# Point mutations in a nanobody against a Planctomycetota metallopeptidase

The starting design is a 112-residue nanobody (VHH) modelled against a metallopeptidase family protein from Planctomycetota, possibly one domain of it. All structures and binding outcomes here come from computational prediction, and none has been measured experimentally.

Target: MSEQWSARMRERFDKIVESVLAELPKSIHALLEESPLIVEDFPSDDFMRSLDMDPQNEDLCGLHSGSAITERSVSASGELPETIQIFRRGILDAAGGWDATTDEDGEPMGGESAVEREIRITILHEIGHHFGLSEEDLDRLGYG

Starting design: EVQLVESGGGLVQAGGSLRLSCVASGIIVRHSTLAWYRQPPGNERDWVATIRRRGKTYADSVKGRFTVSRDNAKNTLYLQMNSLEPEDTATYYCWDNRNRIWGQGTLVTVSS

Predicted complex (target, then binder):
């Protein structure tokens, strides 16, 4: 129905984000004090087009922008902003929504636990990119 | 380590059919949001179709002619292209939304 986000809708989502973050190691918390995780409803159309994506038909779950720590040298310019974002709409869509249901193959999707899992996967994937972790490293940590 | 490898492109006459494949590794296709894009010669990439857990969507220009599907056992995404037109000539790319990874592309040429 409506694609607009109310404060209550954001709060429900964001409480799960807080819960996921609370379970992360202290070293991750130190990172987030320097480069906070930004939670947004969805990216702008112009931003999507800059990634060669169709903003009317695609969405994003998360984005790491800027240079990963391991890709920078101490002598390199650090002027590029580094951001870590997750997007409520993209994550909810990927999870299958708030209501538990089944997909075309009869597999479960949606529901609060599915949303939590998708939030966790997205956060750790984007934080992993910040540290220069490979997809294998993320998979080993249980978040691939 | 995430890799998408397209294949199945080639030369085909207008009105013909082709099936493109995108074999994935490092992701599970059943759980992924994946898309096909195409880049006509000298032009920007255009969205073609997306498959996600909740369903499939198509660009207006290909509705009724193209079908996206997947084989979860083979971890492979497909694009069945029927009733091809010269305007469908392009390099076709598989796209993984989560990792923002493109495949290398497969060329489709439709001659009149």
């Amino acid at each position: 129905m409506s694609e607009q986000w109310s404060a209550r809708m954001r709060e429900r989502f964001d409480k799960i984000v807080e819960s996921v973050l609370a379970e992360l190691p202290k070293s991750i918390h130190a990172l987030l004090e320097e480069s906070p995780l930004i939670v947004e409803d969805f990216p702008s159309d112009d931003f999507m087009r800059s990634l060669d994506m169709d903003p009317q038909n695609e969405d994003l779950c998360g984005l790491h922008s800027g240079s990963a720590i391991t890709e920078r040298s101490v002598s390199a310019s650090g002027e590029l902003p580094e951001t870590i974002q997750i997007f409520r709409r993209g994550i909810l869509d990927a999870a299958g929504g708030w209501d538990a249901t089944t997909d075309e193959d009869g597999e479960p999707m949606g529901g609060e636990s599915a949303v939590e899992r998708e939030i966790r996967i997205t956060i750790l994937h984007e934080i992993g990119h910040h540290f220069g972790l490979s997809e294998e490293d993320l998979d080993r940590l249980g978040y691939g | 380590e995430v890799q998408l490898v397209e294949s199945g492109g080639g030369l085909v006459q207008a009105g013909g059919s082709l099936r493109l494949s995108c074999v994935a590794s490092g992701i599970i296709v059943r759980h992924s949001t994946l898309a096909w894009y195409r880049q006509p010669p000298g032009n920007e990439r255009d969205w073609v179709a997306t498959i996600r857990r909740r369903g499939k969507t198509y660009a207006d220009s290909v509705k009724g002619r193209f079908t996206v599907s997947r084989d979860n056992a083979k971890n492979t995404l497909y694009l069945q292209m029927n009733s091809l037109e010269p305007e469908d000539t392009a390099t076709y790319y598989c796209w993984d939304n989560r990792n923002r990874i493109w495949g290398q592309g497969t060329l489709v040429t439709v001659s009149s």

Numbering runs sequentially along each chain and follows no antibody scheme. The nanobody sits on a largely acidic surface. Its CDR1 and CDR2 arginines pair with target Asp93, Asp103 and Glu107, while framework Tyr37 and Trp47 lie against the target loop around Glu58. CDR3 reaches both that loop and the helix bearing Glu118 and His125. Each step mutates the best design so far and is compared with it.

## Step 1: R53F

Binder Arg53, in CDR2, forms a salt bridge with target Asp103, hydrogen-bonds to the Pro108 backbone and packs against Met109. With phenylalanine, predicted affinity is about the same, and the mutation is not kept.

The nanobody shifts, bringing Phe53 against target Arg117. Binder His31 gains a hydrogen bond to Arg117, and binder Arg52 gains contacts with Ala94 and the Asp93 backbone. These gains may offset the losses, which include packing against target Met53, Glu107 and Glu135.

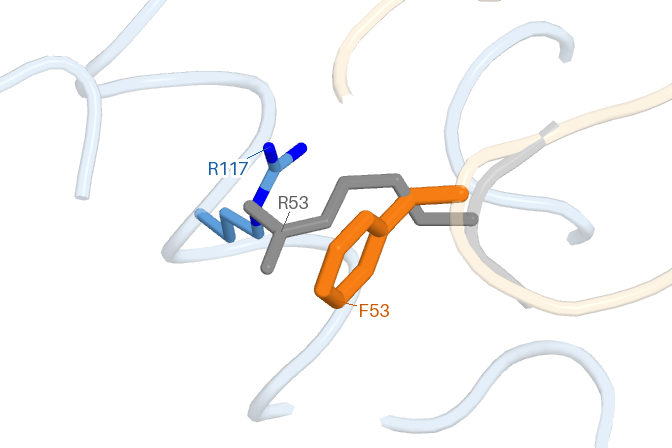
R53F near target Arg117, with the old binder overlaid on the new pose, the old side chain gray, the new one orange and target residues blue. Here and below, any dashes link polar atoms that lie close in one sampled model; the description keeps to bonds found in a majority of the models.

## Step 2: R52Q

In CDR2, binder Arg52 pairs with target Asp93 and hydrogen-bonds to the Asn57 backbone. The glutamine variant is a poorer predicted binder and has no reliable pose. Glutamine can hydrogen-bond, but probably lacks the charge and reach to link these target loops and helices as arginine does.

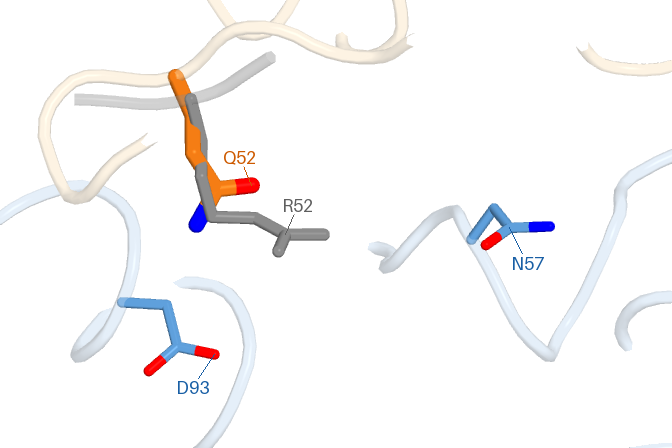
R52Q with target Asn57 and Asp93.

## Step 3: R98V

Binder Arg98, in CDR3, forms a salt bridge with target Glu118, hydrogen-bonds to Thr122 and rests against His125. Predicted affinity is much lower with valine, and the binder's placement becomes uncertain. A short, nonpolar side chain presumably cannot serve this polar face of the helix.

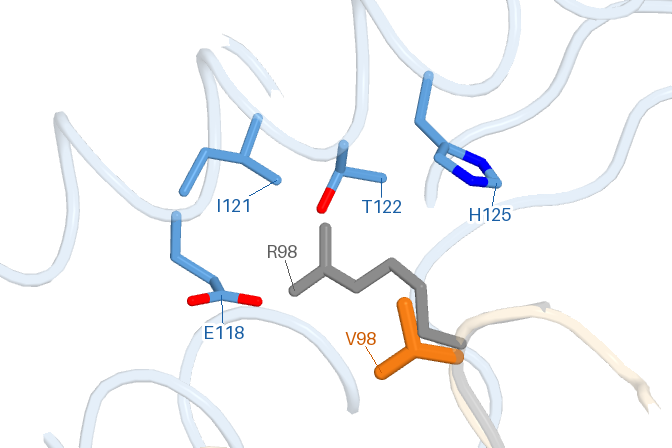
R98V overlaid on the earlier pose, with target Glu118, Thr122 and His125.

## Step 4: R52A

Alanine replaces binder Arg52, the partner of target Asn57 and Asp93. The result is a far poorer predicted binder with no dependable pose. Alanine lacks even glutamine's polar group, which may explain the larger drop.

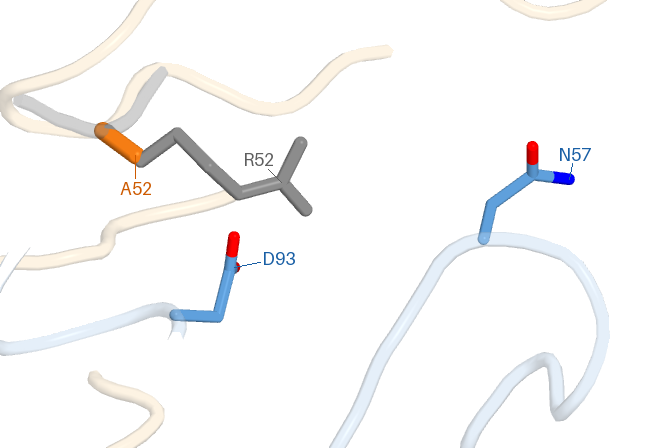
R52A overlaid on the earlier pose, with target Asn57 and Asp93.

## Step 5: R98Y

Tyrosine takes the place of binder Arg98 against target Glu118, Thr122 and His125. Predicted affinity falls sharply, and no clear pose emerges. Bulk and a hydroxyl group seem to be no substitute for the charge that pairs with Glu118.

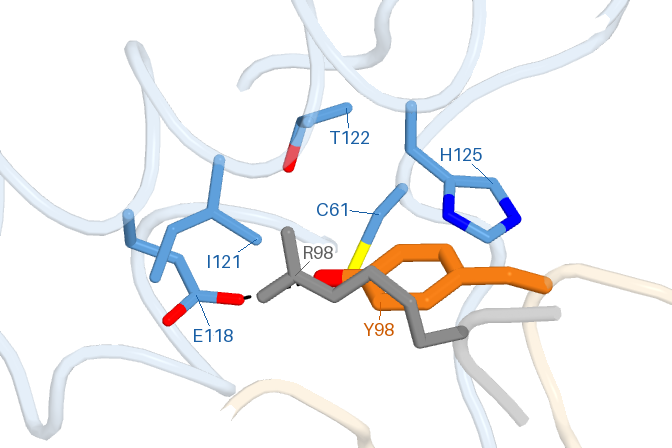
R98Y with target Glu118, Thr122 and His125.

## Step 6: G55H

Binder Gly55, in CDR2, has no consistent contact with the target. With histidine, predicted affinity is much lower and the pose is unresolved. Contacts do not explain this, although glycine may permit a backbone turn that positions the neighbouring arginines.

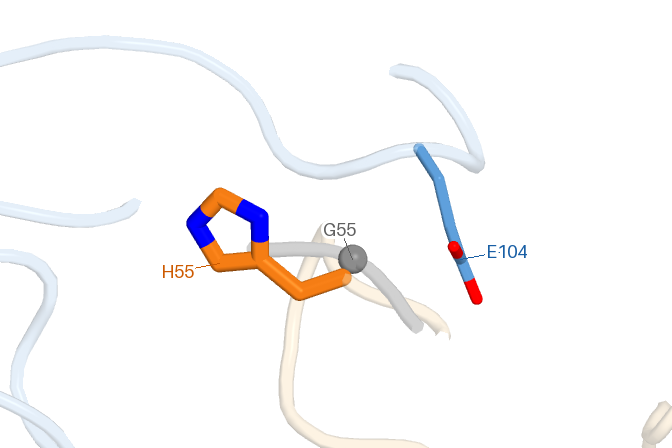
G55H near target Glu104.

## Step 7: W95M

Binder Trp95, at the base of CDR3, packs against target Met53. Methionine makes a far better predicted binder, and this becomes the best design so far. Met95 touches the same residue, so the contacts alone do not account for the gain. Its flexible, nonpolar chain may fit against Met53 more easily than a rigid ring does.

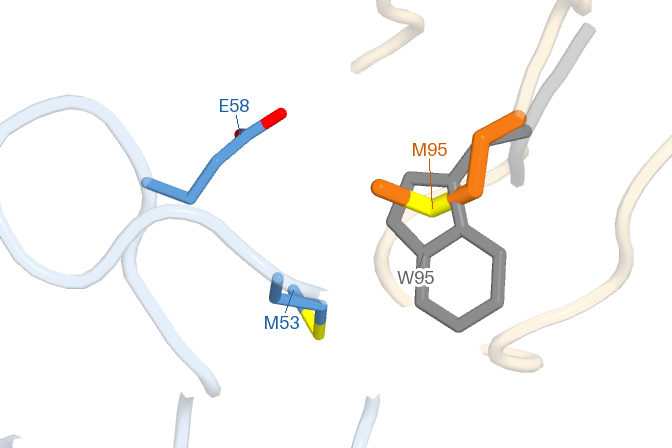
W95M with target Met53 and Glu58.

## Step 8: R30S

In the W95M design, binder Arg30 of CDR1 forms salt bridges with target Asp103, Asp105 and Glu107, and packs against Asp105 and Glu107. Serine gives much lower predicted affinity and no trustworthy pose. Losing contact with this acidic patch may contribute.

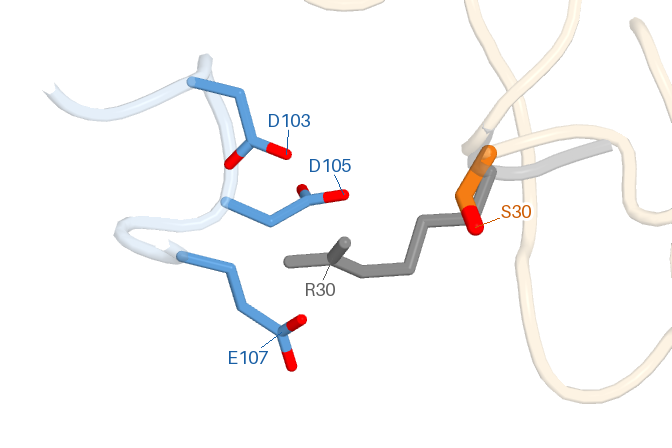
R30S overlaid on the earlier pose, with target Asp103, Asp105 and Glu107.

## Step 9: R30K

Lysine replaces binder Arg30 opposite the same acidic residues. This variant is a far poorer predicted binder, without a settled placement. Lysine retains the positive charge, so charge alone appears insufficient here.

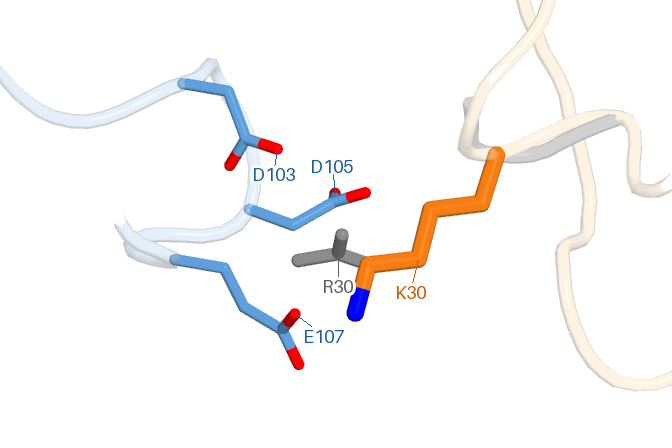
R30K overlaid on the earlier pose, with target Asp103, Asp105 and Glu107.

## Step 10: R30H

Binder Arg30, facing target Asp103, Asp105 and Glu107, becomes histidine. Predicted affinity is far lower, and the pose is again uncertain. In this design, arginine's broad guanidinium group may span the patch in a way that these replacements cannot.

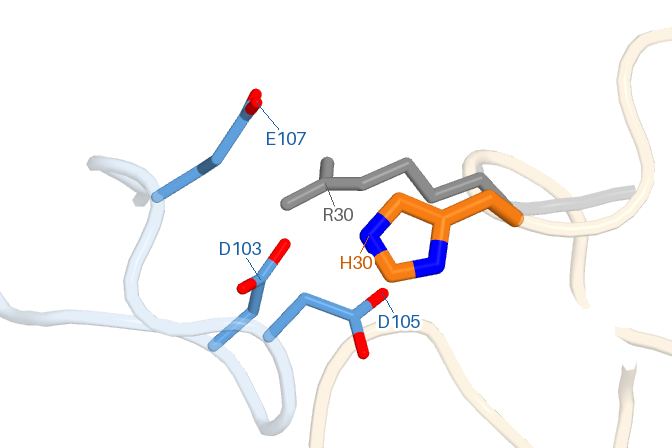
R30H overlaid on the earlier pose, with target Asp103, Asp105 and Glu107.

## Step 11: N97Y

Binder Asn97, in CDR3, hydrogen-bonds to the backbone of target Asp59. Tyrosine leaves predicted affinity much lower, with no reliable pose. The ring probably crowds a spot where a compact amide fits against the target's main chain.

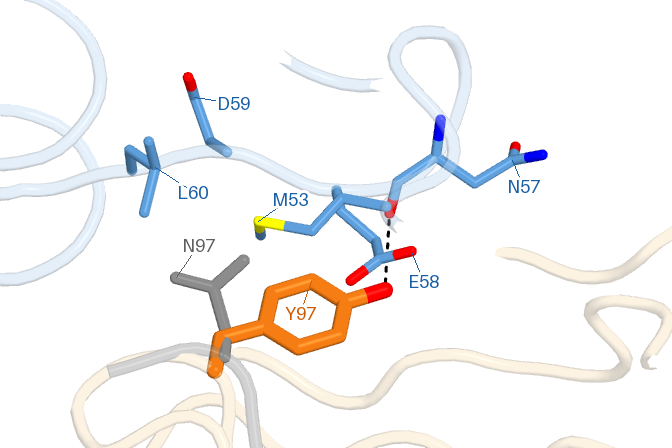
N97Y with target Glu58, Asp59 and Leu60.

## Step 12: M95Y

Tyrosine replaces binder Met95, which lies against target Met53. The variant is a much poorer predicted binder and cannot be placed with confidence. Both aromatic residues trail methionine, suggesting that flexibility helps. Size alone is not the explanation, since the larger tryptophan supports a pose.

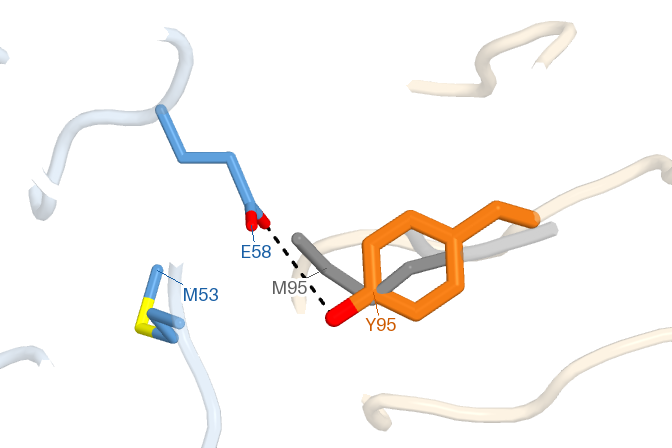
M95Y with target Met53 and Glu58.

## Step 13: R98L

Binder Arg98, still bonded to target Glu118 and Thr122, changes to leucine. Predicted affinity drops steeply, and no dependable pose remains. Valine, tyrosine and leucine differ in shape but are all uncharged, which points to the salt bridge as the likely common loss.

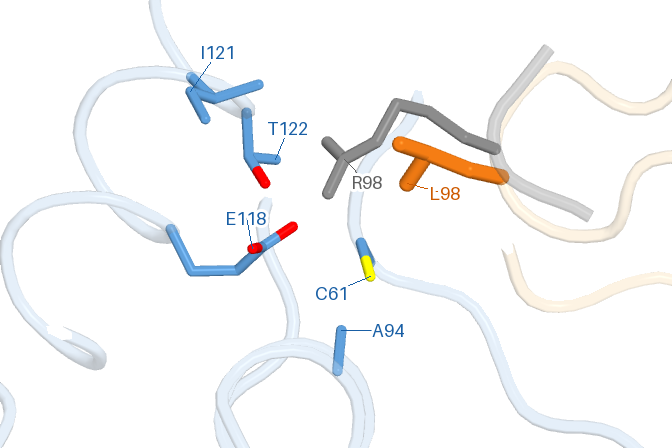
R98L overlaid on the earlier pose, with target Glu118, Ile121 and Thr122.

## Step 14: R100I

Binder Arg100, in CDR3, packs against target Leu60 and hydrogen-bonds to the Gly62 backbone. With isoleucine, predicted affinity is higher, so W95M+R100I becomes the best design so far. Ile100 keeps the Leu60 contact and gives up the hydrogen bond. This arginine has no salt bridge to lose, and a hydrophobic side chain probably suits the leucine better.

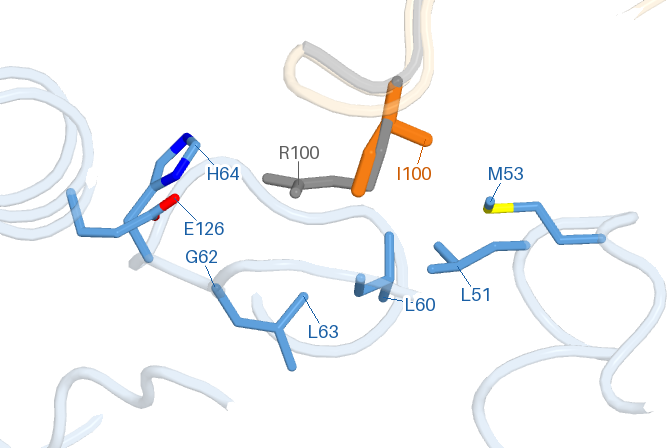
R100I with target Leu60, Gly62 and Leu63.

## Step 15: R30N

Binder Arg30 now packs against and forms salt bridges with target Asp105 and Glu107. Asparagine leaves predicted affinity essentially unchanged and is not carried forward.

Asn30 only grazes those residues, but binder Lys56 gains a salt bridge with target Glu104, which may compensate. Arg30 is therefore replaceable in this design. Because the earlier substitutions lack R100I, the difference could reflect either asparagine or the background.

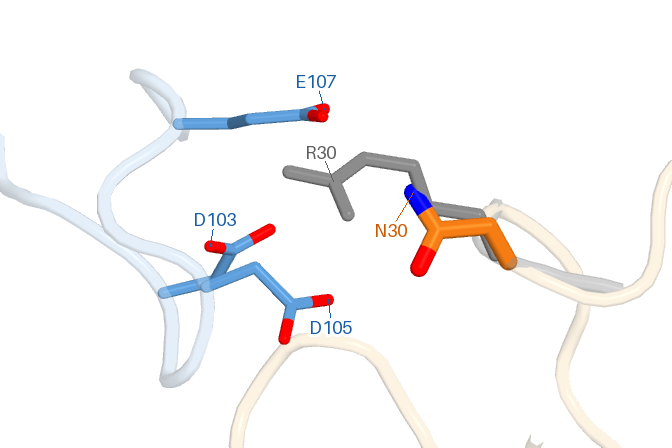
R30N with target Asp103, Asp105 and Glu107.

## Step 16: N99Y

In CDR3, binder Asn99 hydrogen-bonds to target His125. Changing it to tyrosine gives a poorer predicted binder. Tyr99 packs against His125 instead, and this contact apparently does not make up for the lost hydrogen bond.

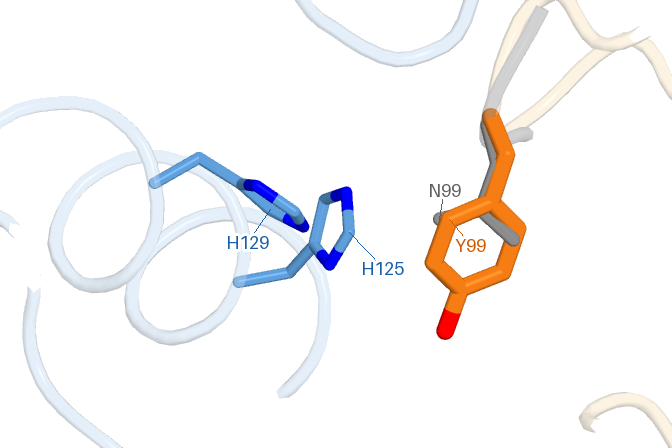
N99Y with target His125 and His129.

## Step 17: R54K

Binder Arg54, in CDR2, forms a salt bridge with target Asp93 and packs against Asp93, Gly96 and Met109. The lysine variant is a comparable predicted binder and is not adopted. Lys54 retains the salt bridge and the Met109 contact, while binder Arg53 gains a backbone hydrogen bond with target Glu104. Either long, positive side chain seems adequate.

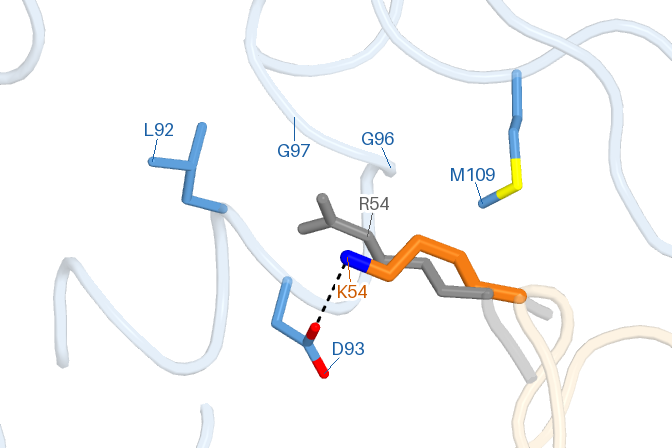
R54K with target Asp93, Gly96 and Met109.

## Step 18: M95Y

Tyrosine again replaces binder Met95 beside target Met53, this time with Ile100 present. Predicted affinity is much lower, and the pose is unresolved. The repeat suggests a poor local fit that R100I does not relieve.

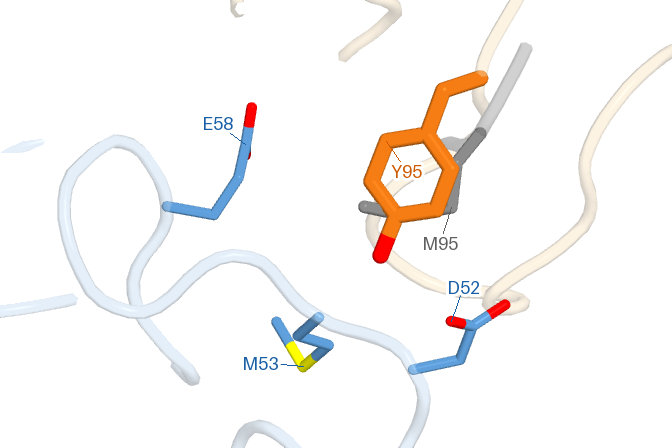
M95Y with target Asp52, Met53 and Glu58.

## Final design

The best design overall is W95M+R100I. Its predicted affinity is much higher than that of the starting design, and its interface is modelled with moderate confidence.

Final sequence: EVQLVESGGGLVQAGGSLRLSCVASGIIVRHSTLAWYRQPPGNERDWVATIRRRGKTYADSVKGRFTVSRDNAKNTLYLQMNSLEPEDTATYYCMDNRNIIWGQGTLVTVSS

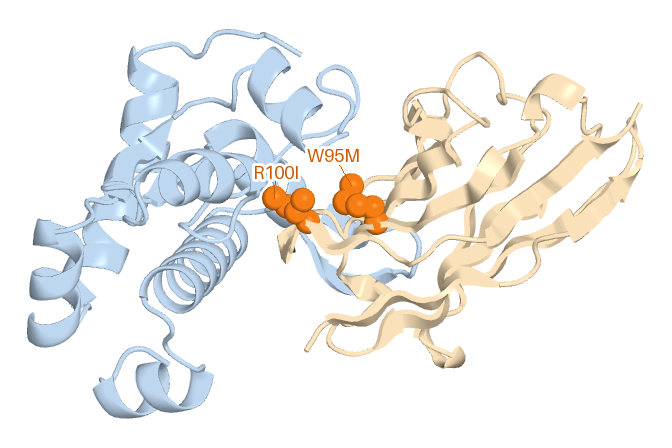
The final complex, with the target pale blue, the binder pale orange and the mutated side chains as orange spheres.

## What the target wants from a binder

The predictions favor positive charge opposite the target's acids, particularly binder Arg52 at Asp93 and Arg98 at Glu118. Position 54 accepts arginine or lysine. Position 30 is selective, although asparagine matches arginine in the final background, and position 53 tolerates phenylalanine with a shifted pose.

At the target's nonpolar residues, the predictions favor nonaromatic hydrophobic partners: binder Met95 against Met53 and Ile100 against Leu60. Compact amides at binder positions 97 and 99 supply hydrogen bonds to the Asp59 backbone and His125. Binder Tyr37, Trp47 and Thr50 also contact the loop around target Glu58, but their importance is untested.

The changes to avoid, on these predictions, are uncharged residues at binder positions 52 and 98, tyrosine at 95, 97 or 99, histidine in place of Gly55, and serine, lysine or histidine at 30.